# Exploring an antibody interface through substitutions

The target is a water stress and hypersensitive response domain-containing protein from Pseudomonadaceae.

Target sequence: MLCHAPIRRISRAVVLLGLLSSLAGCSTWFSGDFQDPRVQLTDVEIIKARLLEQQFMLRFRIDNPNERSLPVRGLIYTVHLNDVELASGESSGWTTVPAHGSDYYEVPIHTNLWRHMKYIVRLLEKPDRPIAYRLEGELKTGMLLGRRVHIATNGEIIPGNFIPE

Starting antibody Fv, with heavy (HC) and light (LC) chains each numbered sequentially: VH: EVKLLESGGGLVKPGGSLKLSCTASGIILYYSFMSWVRQIPEKRLEWVASIFGGITNDYPDSVAGRFTISRDNVRNILYLQMSSLRSEDTALYYCARLLEPPYWGQGTLVTVSS VL: DIVMTQAAFSNPVTLGTSASISCRSTKSVSPSDDNTFFYWYLQKPGQSPQLLIYQISNRASGVPNRFSSSGSGTDFTLRISRVEAEDVGVYYCAQLYNGRETFGGGTKLEIK

Folding the sequences together gives this model.
């Protein structure tokens, strides 16, 4: 089952980074009695937004359907616009999601908009055309012989819808 | 076809304030890397401010704290608010789209004199 | 800080001959980078600067093919074959990096 979700909340983020505020991750891979956790992006917080440095905090909700608590050891994450990778993030923080429970996991994203400025400006020349976005990641779970759970969300954004007054 | 038209220049005393405008057509300013560039009487060109989307965070030391770039997205007008003006700010001020390809307006003259 | 250096004057040229204008930057520019930009402008007497060249070697719309530009790294050259009277003016190089634009001091082209 592939999942996607509509934009839930839009902040004042630049078009590139505003795509992250409405995403929901869904990954389905089951092996025997173990069920992969469900991972959903619930919030995007803008920490810093300067031309050469953008910092966002992504907040994921992790649902553990299993009978045992689930260690989460990290998340590797990338964002693409169309076919171009514009940002990536990684967290190696530990948390443990209770059996049949949920917990939140925060992942910092750092970007430098200037490094992609030629590409971004070219995309924005036609603000009524959709831009495809793709957020992909791997959630590191378990202890010894742990599993990596793939998360992926995609969709489209029309840049003209995000011009503030 | 891109058109940029500056206005709002004039004579102002030292310490005064002035707001320059740049009316744009043929481009959407919010999605453009826009700047103000001035040409000082010795014909030297100097960049003074840039804006892209909601980001306006870099000014050269010569104008930092005194000049503010801003934009009206509905009217598609770029602004330069200048305060605490000095005689050294006397210049022809251009509105410009940078990046590829750049396009410049015709400029508006600001004279700061007693 | 980036510094762009140009000689203030070119050697005077005879109409119909070639001229070259040099620019040196303290910051390297590579055609493969998407975050460093290089331009040539012509400012004719009484006019605003007009774009001649963008992205090191691309001619702007309406610019005759007798204008060409080359260079990489820190050294750049604008060449004008068959100089015409309307080519008189001041030629500026410019570099845009990290949201900041830096200009050369300008080189005045003179006709003998």
């Amino acid at each position: 089952m592939l999942c996607h979700a509509p934009i839930r909340r839009i902040s004042r983020a630049v078009v590139l980074l505003g795509l992250l505020s409405s995403l929901a991750g869904c990954s389905t891979w089951f092996s025997g009695d173990f069920q992969d956790p469900r991972v959903q992006l619930t919030d995007v917080e803008i920490i810093k937004a300067r031309l050469l440095e953008q910092q966002f905090m992504l907040r994921f909700r992790i649902d553990n359907p299993n009978e045992r608590s689930l260690p989460v050891r990290g998340l590797i994450y990338t964002v693409h616009l169309n076919d171009v990778e514009l940002a990536s993030g990684e967290s190696s923080g530990w948390t443990t999601v209770p059996a049949h429970g949920s917990d939140y996991y925060e992942v910092p994203i750092h970007t430098n908009l200037w490094r992609h400025m030629k590409y971004i400006v070219r995309l924005l020349e036609k603000p009524d055309r959709p831009i495809a976005y793709r957020l992909e990641g791997e959630l590191k779970t378990g202890m010894l012989l742990g599993r990596r759970v793939h998360i992926a969300t995609n969709g489209e954004i029309i840049p003209g819808n995000f011009i503030p007054e | 076809e891109v058109k940029l038209l500056e206005s709002g220049g004039g004579l102002v005393k030292p310490g005064g304030s002035l707001k320059l405008s740049c009316t744009a057509s043929g481009i959407i300013l919010y999605y453009s890397f826009m700047s103000w560039v001035r040409q000082i009487p010795e014909k030297r060109l100097e960049w003074v401010a840039s804006i892209f989307g909601g980001i306006t965070n870099d000014y050269p030391d010569s104008v930092a704290g005194r000049f503010t770039i801003s934009r009206d997205n509905v009217r598609n007008i770029l602004y330069l608010q200048m305060s605490s003006l000095r005689s050294e700010d006397t210049a022809l001020y251009y509105c410009a789209r940078l990046l590829e390809p750049p396009y410049w307006g015709q400029g508006t003259l600001v004279t700061v004199s007693s | 800080d980036i510094v762009m250096t140009q000689a203030a004057f070119s050697n005077p040229v005879t109409l119909g001959t070639s001229a070259s204008i040099s620019c040196r930057s303290t910051k390297s520019v590579s055609p493969s980078d998407d975050n460093t930009f290089f331009y040539w402008y012509l400012q004719k007497p009484g006019q605003s600067p007009q774009l001649l060249i963008y992205q090191i070697s691309n001619r702007a719309s309406g610019v005759p093919n007798r204008f060409s530009s080359s260079g990489s790294g820190t050294d750049f050259t604008l060449r004008i074959s068959r100089v015409e009277a309307e080519d008189v003016g001041v030629y500026y190089c410019a570099q845009l990096y990290n949201g900041r634009e830096t200009f050369g001091g300008g080189t005045k082209l003179e006709i003998k």

All structures and binding effects here are computed, not measured.

## Candidate 1

Q: Would you expect HC F33D with LC D34L and N35L to help engage the target?

A: No, predicted binding falls sharply, so the starting design remains the current lead. HC Phe33 packs against target Leu51, Trp114 and Met117. In a changed pose, aspartate instead pairs with target Arg50 and leaves the latter two, while LC Leu35 loses a hydrogen bond to target Trp114. Charge probably suits this greasy patch poorly.

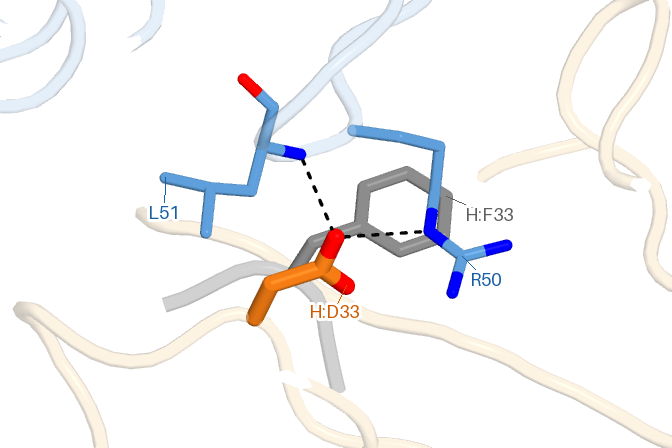
HC F33D near target Arg50 and Leu51, with the old binder overlaid on the new pose (old side chain gray, new orange, target blue). Dashes in these pictures mark polar contacts in a single prediction; a bond that most other predictions lack is treated as absent in the text.

## Candidate 2

Q: Would dropping HC I55L and P101F with LC F37W mean missing a better binder?

A: Yes, modelled binding improves, making this the current lead. HC Leu55 keeps target Leu51 and adds Ala49 and Leu113, while neighboring HC Thr56 gains hydrogen bonds to the target's Ala49 backbone. Leucine's different branching may seat the loop better. LC Trp37 keeps the same partners, and HC Phe101 makes no stable contact.

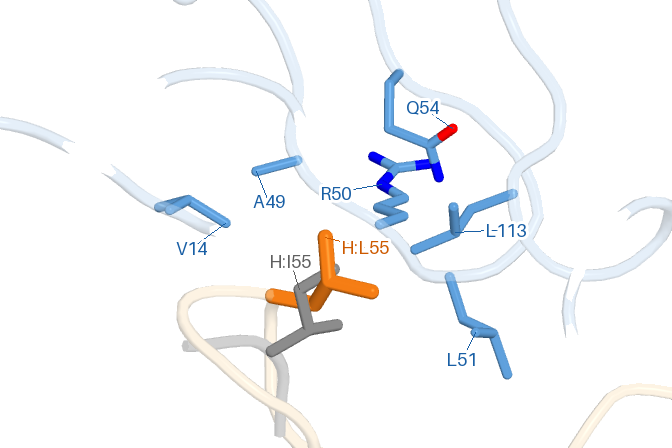
HC I55L near target Ala49, Arg50, Leu51 and Leu113.

## Candidate 3

Q: What happens with HC Y31H and F52Y plus LC N35L?

A: Predicted binding drops steeply, and no reliable pose emerges. In the current lead, HC Tyr31 and Phe52 cover hydrophobic surface around target Leu124, which may disfavor their more polar replacements.

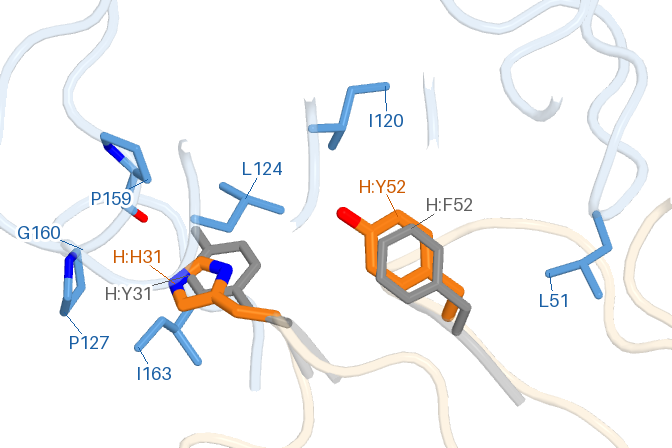
HC Y31H and F52Y near target Ile120, Leu124 and Pro159.

## Candidate 4

Q: Should LC W37F and S57T go into affinity maturation?

A: They are optional: computed binding barely changes, and the current lead stays. Either ring at LC 37 rests against target Trp114 and Lys118, while LC 57 has no lasting contact. This reversal suggests that tryptophan contributes little to candidate 2's gain.

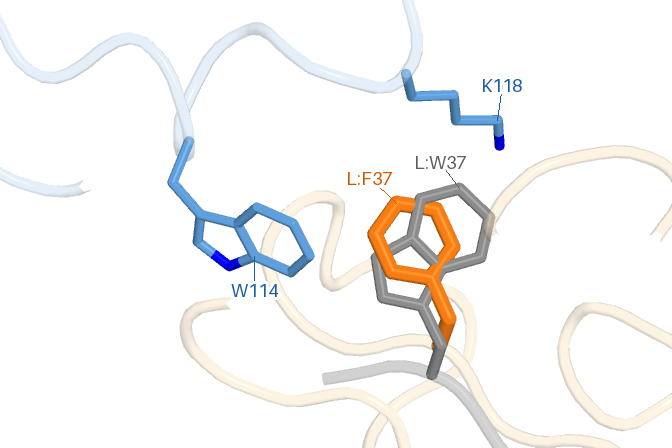
LC W37F beside target Trp114 and Lys118.

## Candidate 5

Q: Is binding preserved with HC Y31L and LC L96N?

A: Preserved and improved, by prediction, so both carry forward. HC Leu31 gives up tyrosine's hydrogen bond but still covers target Leu124, Pro127 and Pro159, suggesting that a smaller hydrophobe suffices. LC Asn96 stays against target Trp114. Elsewhere, HC Thr56 gains a backbone hydrogen bond with target Leu51, and HC Asp58 a salt bridge with target Arg50.

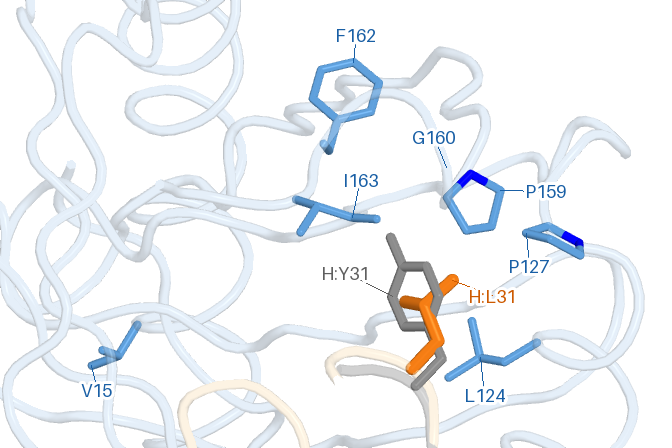
HC Y31L near target Leu124, Pro127 and Pro159.

## Candidate 6

Q: What do HC F33L, L99I and E100K with LC Y97Q do to affinity?

A: They greatly lower predicted affinity, leaving the pose uncertain. HC Glu100 forms a salt bridge with target Arg122 in the current lead, so lysine probably introduces repulsion. The other three substitutions all alter partners of target Trp114.

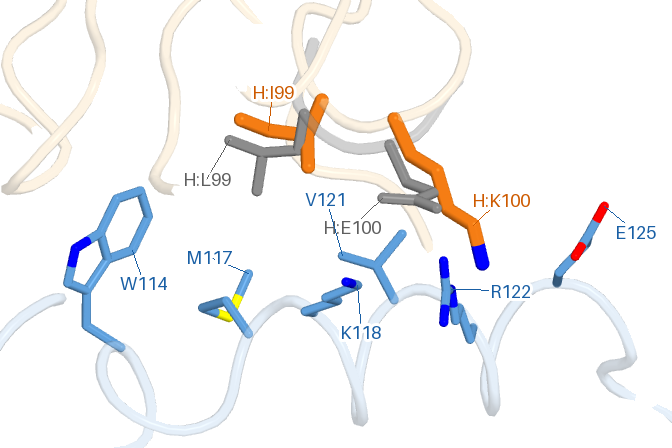
HC L99I and E100K overlaid on the earlier pose, near target Trp114, Val121 and Arg122.

## Candidate 7

Q: Would you expect HC Y30D, F33Y, F52W and L99V to help?

A: No, they are expected to hinder binding severely, with no dependable pose. HC Phe33 and Phe52 normally meet nonpolar target residues, including Leu51 and Ile120 respectively. An added hydroxyl or larger ring may fit badly there.

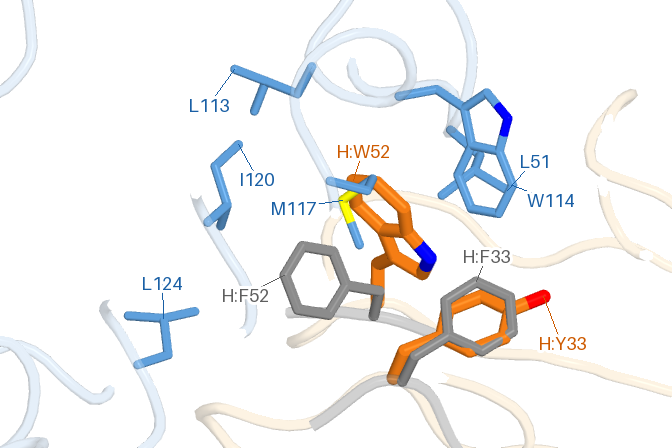
HC F52W and F33Y overlaid on the earlier pose, near target Leu51, Trp114 and Ile120.

## Candidate 8

Q: Would skipping HC Y30V, F52L and F101Y with LC N98L forfeit a better binder?

A: No, modelled binding is far weaker and the placement unclear. HC Tyr30 ordinarily lies against target Ile163 and Pro164, and HC Phe52 against target Met117, Ile120 and Leu124. Smaller aliphatic groups may cover these surfaces poorly.

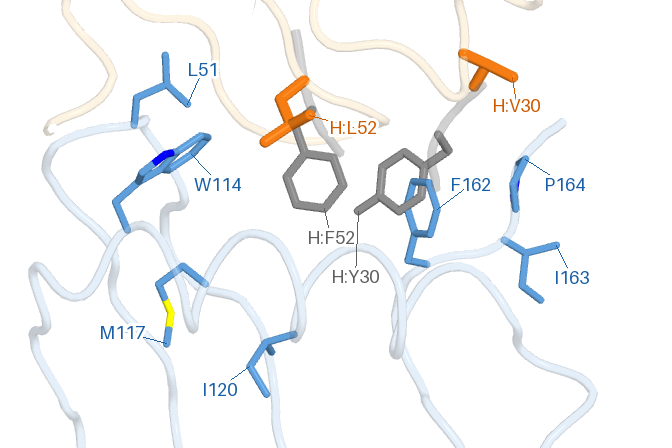
HC F52L and Y30V near target Met117, Ile120, Ile163 and Pro164.

## Candidate 9

Q: Suppose HC D58Y and LC N35S go in. What happens?

A: Computed binding decreases sharply, without a trustworthy pose. Tyrosine cannot reproduce HC Asp58's salt bridge to target Arg50, and serine may miss LC Asn35's hydrogen bond to the target's Trp114 backbone. Their effects cannot be separated here.

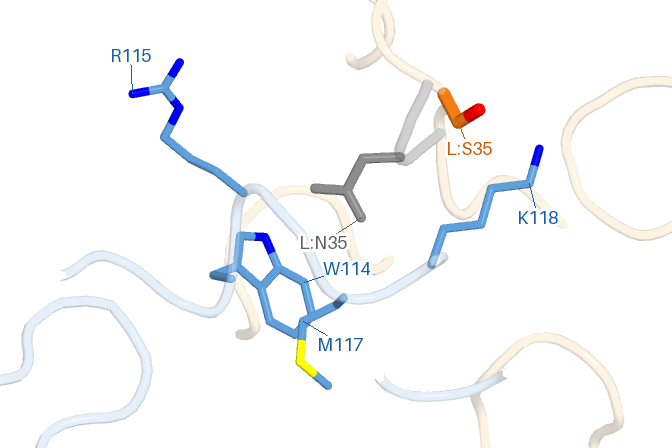
LC N35S overlaid on the earlier pose, near target Trp114 and Arg115.

## Candidate 10

Q: Do HC F33G, D58S and F101Y belong in affinity maturation?

A: No, they badly undermine predicted binding, and the pose is unresolved. Glycine removes the HC Phe33 ring from target Leu51 and Trp114, probably leaving a cavity, while HC Ser58 lacks the charge to pair with target Arg50.

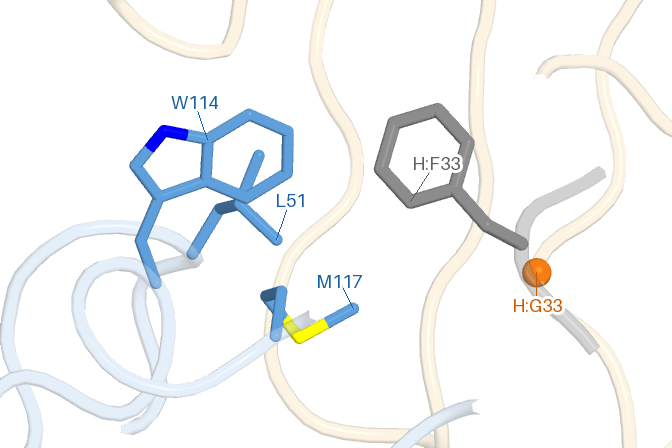
HC F33G overlaid on the earlier pose, near target Leu51, Trp114 and Met117.

## Candidate 11

Q: Does binding hold up with LC N35W, N96T and G99L?

A: No, it is predicted to be much reduced. LC Trp35 lies against target Trp114 and Arg115 without asparagine's hydrogen bond, and LC Thr96 disengages. LC Leu99 reaches target Leu51 as HC Phe33 and Thr56 lose interactions with it, so added bulk may disturb the heavy chain's fit.

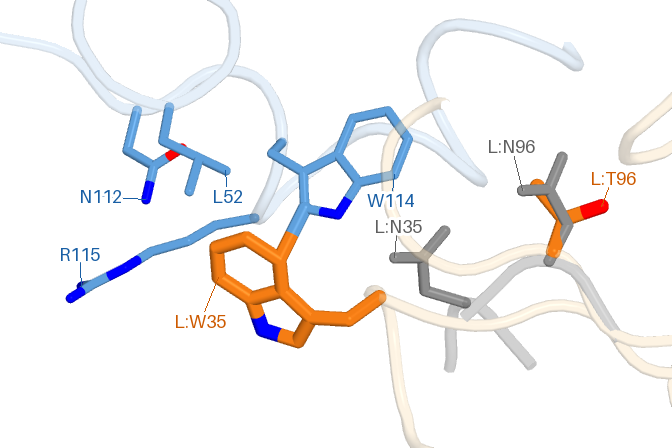
LC N35W and N96T near target Trp114 and Arg115, with the old binder overlaid on the new pose.

## Candidate 12

Q: How do HC E100K with LC N35Y and Q55A affect affinity?

A: Expected affinity plunges, with no convincing pose. Lysine again replaces an acidic partner of target Arg122, and alanine removes LC Gln55's hydrogen bond to target Lys118. Both plausibly mismatch this positively charged stretch.

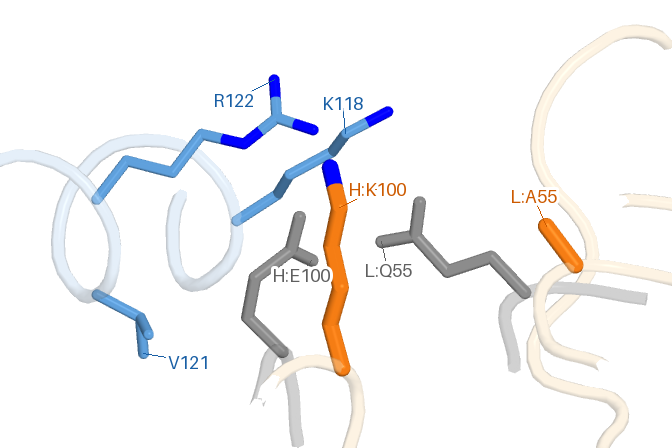
HC E100K and LC Q55A overlaid on the earlier pose, near target Lys118 and Arg122.

## Candidate 13

Q: Should HC I28L, Y30L and F33L help engagement?

A: No, modelled binding is much worse. HC Leu28 loses target Pro127, HC Leu30 only grazes target Ile163 and Pro164, and HC Leu33 loses target Leu51. Hydrophobicity alone apparently cannot replace shape.

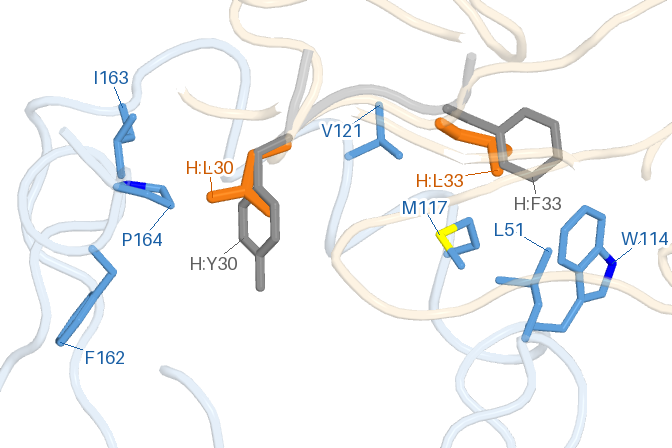
HC F33L and Y30L near target Leu51, Trp114, Ile163 and Pro164.

## Candidate 14

Q: Would leaving out LC Y97F and G99N mean overlooking a better binder?

A: No, predicted binding declines steeply and no clear pose forms. LC Tyr97 bonds to target Trp114 through its backbone, so that contact does not explain the loss. Asparagine might fit awkwardly where LC Gly99 brushes target Leu51 and Trp114.

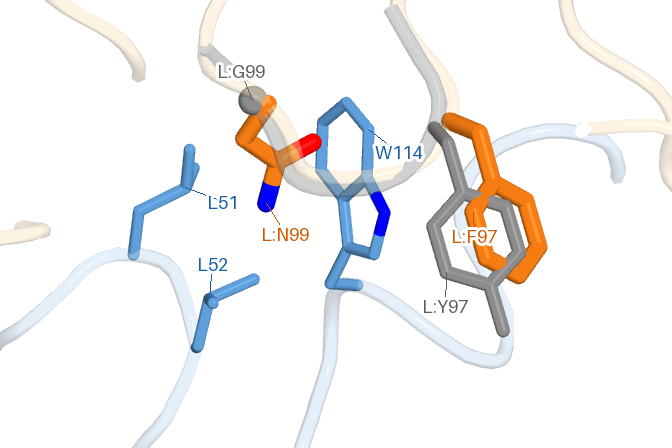
LC G99N and Y97F overlaid on the earlier pose, near target Leu51, Leu52 and Trp114.

## Candidate 15

Q: What happens on introducing HC N57F and LC Q55E?

A: Computed binding stays about level, and the current lead stands. LC Glu55 replaces a hydrogen bond with salt bridges to target Lys118 and Arg122. HC Phe57 retains contact with target Leu51, but HC Phe33 loses it, possibly offsetting any benefit.

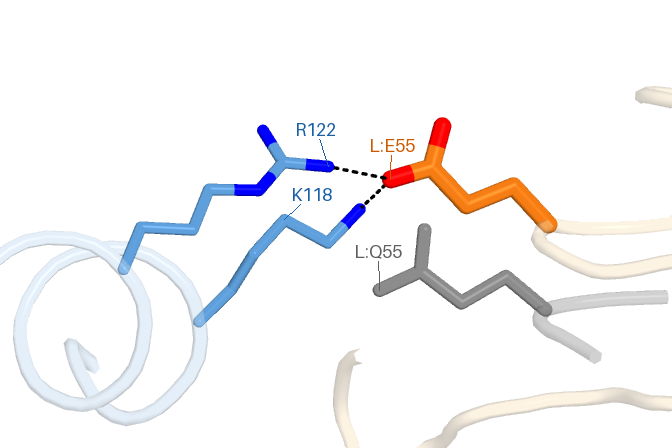
LC Q55E beside target Lys118 and Arg122.

## Candidate 16

Q: Should HC G54F with LC N35G, Y97T and G99S enter affinity maturation?

A: Yes, they boost predicted binding, giving a new current lead. Where glycine only skims target Ala49, HC Phe54 packs against target Ile46, Ala49 and Phe56. LC Ser99 settles against target Leu51 and Trp114, and LC Thr97 preserves the backbone hydrogen bond. LC Gly35 sheds contacts, but may let LC Asp34 form its new bonds to the target backbone at Lys118 and Tyr119. No single substitution can claim the gain.

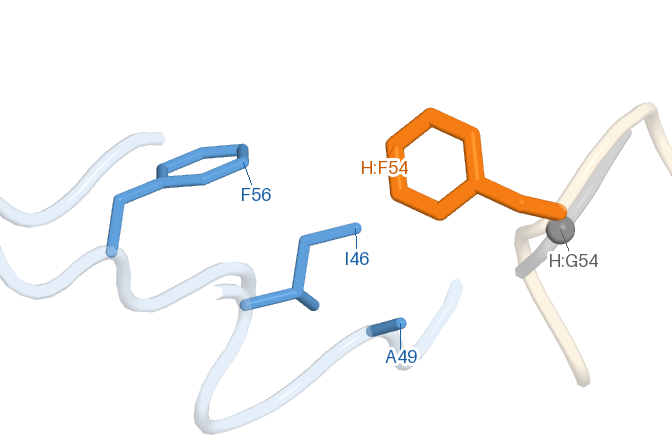
HC G54F beside target Ile46, Ala49 and Phe56.

## Candidate 17

Q: Is binding preserved with HC Y30F and N57L plus LC D34E and W37I?

A: No, modelled binding is greatly reduced, and the pose is doubtful. Longer glutamate may disrupt LC Asp34's hydrogen bonds, while isoleucine probably cannot span target Trp114, Met117 and Lys118 as LC Trp37 does.

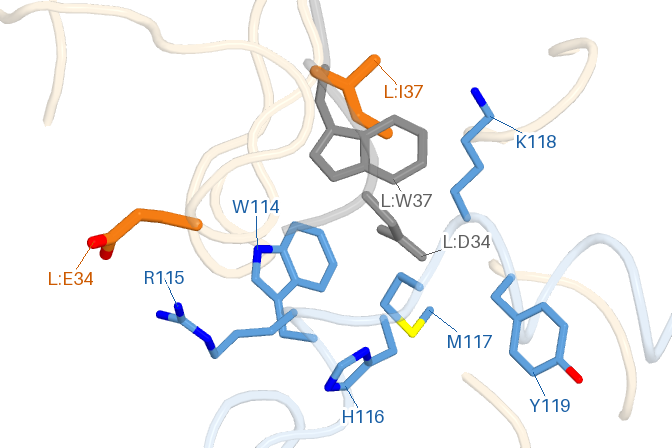
LC D34E and W37I overlaid on the earlier pose, near target Trp114, Lys118 and Tyr119.

## What this target wants

Candidate 16 is the best design, predicted to bind far better than the start. It carries HC Y31L, G54F, I55L and P101F, with LC N35G, F37W, L96N, Y97T and G99S.

Final sequence: VH: EVKLLESGGGLVKPGGSLKLSCTASGIILYLSFMSWVRQIPEKRLEWVASIFGFLTNDYPDSVAGRFTISRDNVRNILYLQMSSLRSEDTALYYCARLLEFPYWGQGTLVTVSS VL: DIVMTQAAFSNPVTLGTSASISCRSTKSVSPSDDGTWFYWYLQKPGQSPQLLIYQISNRASGVPNRFSSSGSGTDFTLRISRVEAEDVGVYYCAQNTNSRETFGGGTKLEIK

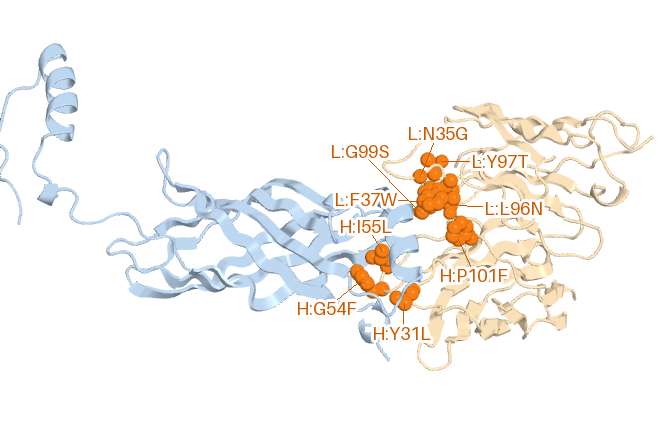
The final complex, with the target pale blue, the binder pale orange and substituted side chains as orange spheres.

The predictions favor broad hydrophobic coverage. HC Phe33, Phe52 and Leu99, with an aromatic at LC 37, cover target Leu51 and the helical face around Trp114 and Met117. HC Phe54 and Leu55 extend onto the target's strands, beside backbone hydrogen bonds from HC Thr56. HC Ile28, Tyr30 and Leu31 cover the patch around target Pro127 and Ile163.

Around that core, they favor acidic partners for basic residues, with HC Glu100 facing target Arg122 and LC Asp33 facing target Arg115, although extra salt bridges do not guarantee a gain. Glycine at LC 35 and serine at LC 99 fit the best combination.

The predictions argue against replacing the rings at HC 30, 33 or 52, placing lysine at HC 100, or adding bulk at LC 35 or 99. Because every candidate combines substitutions, these individual preferences remain inferences.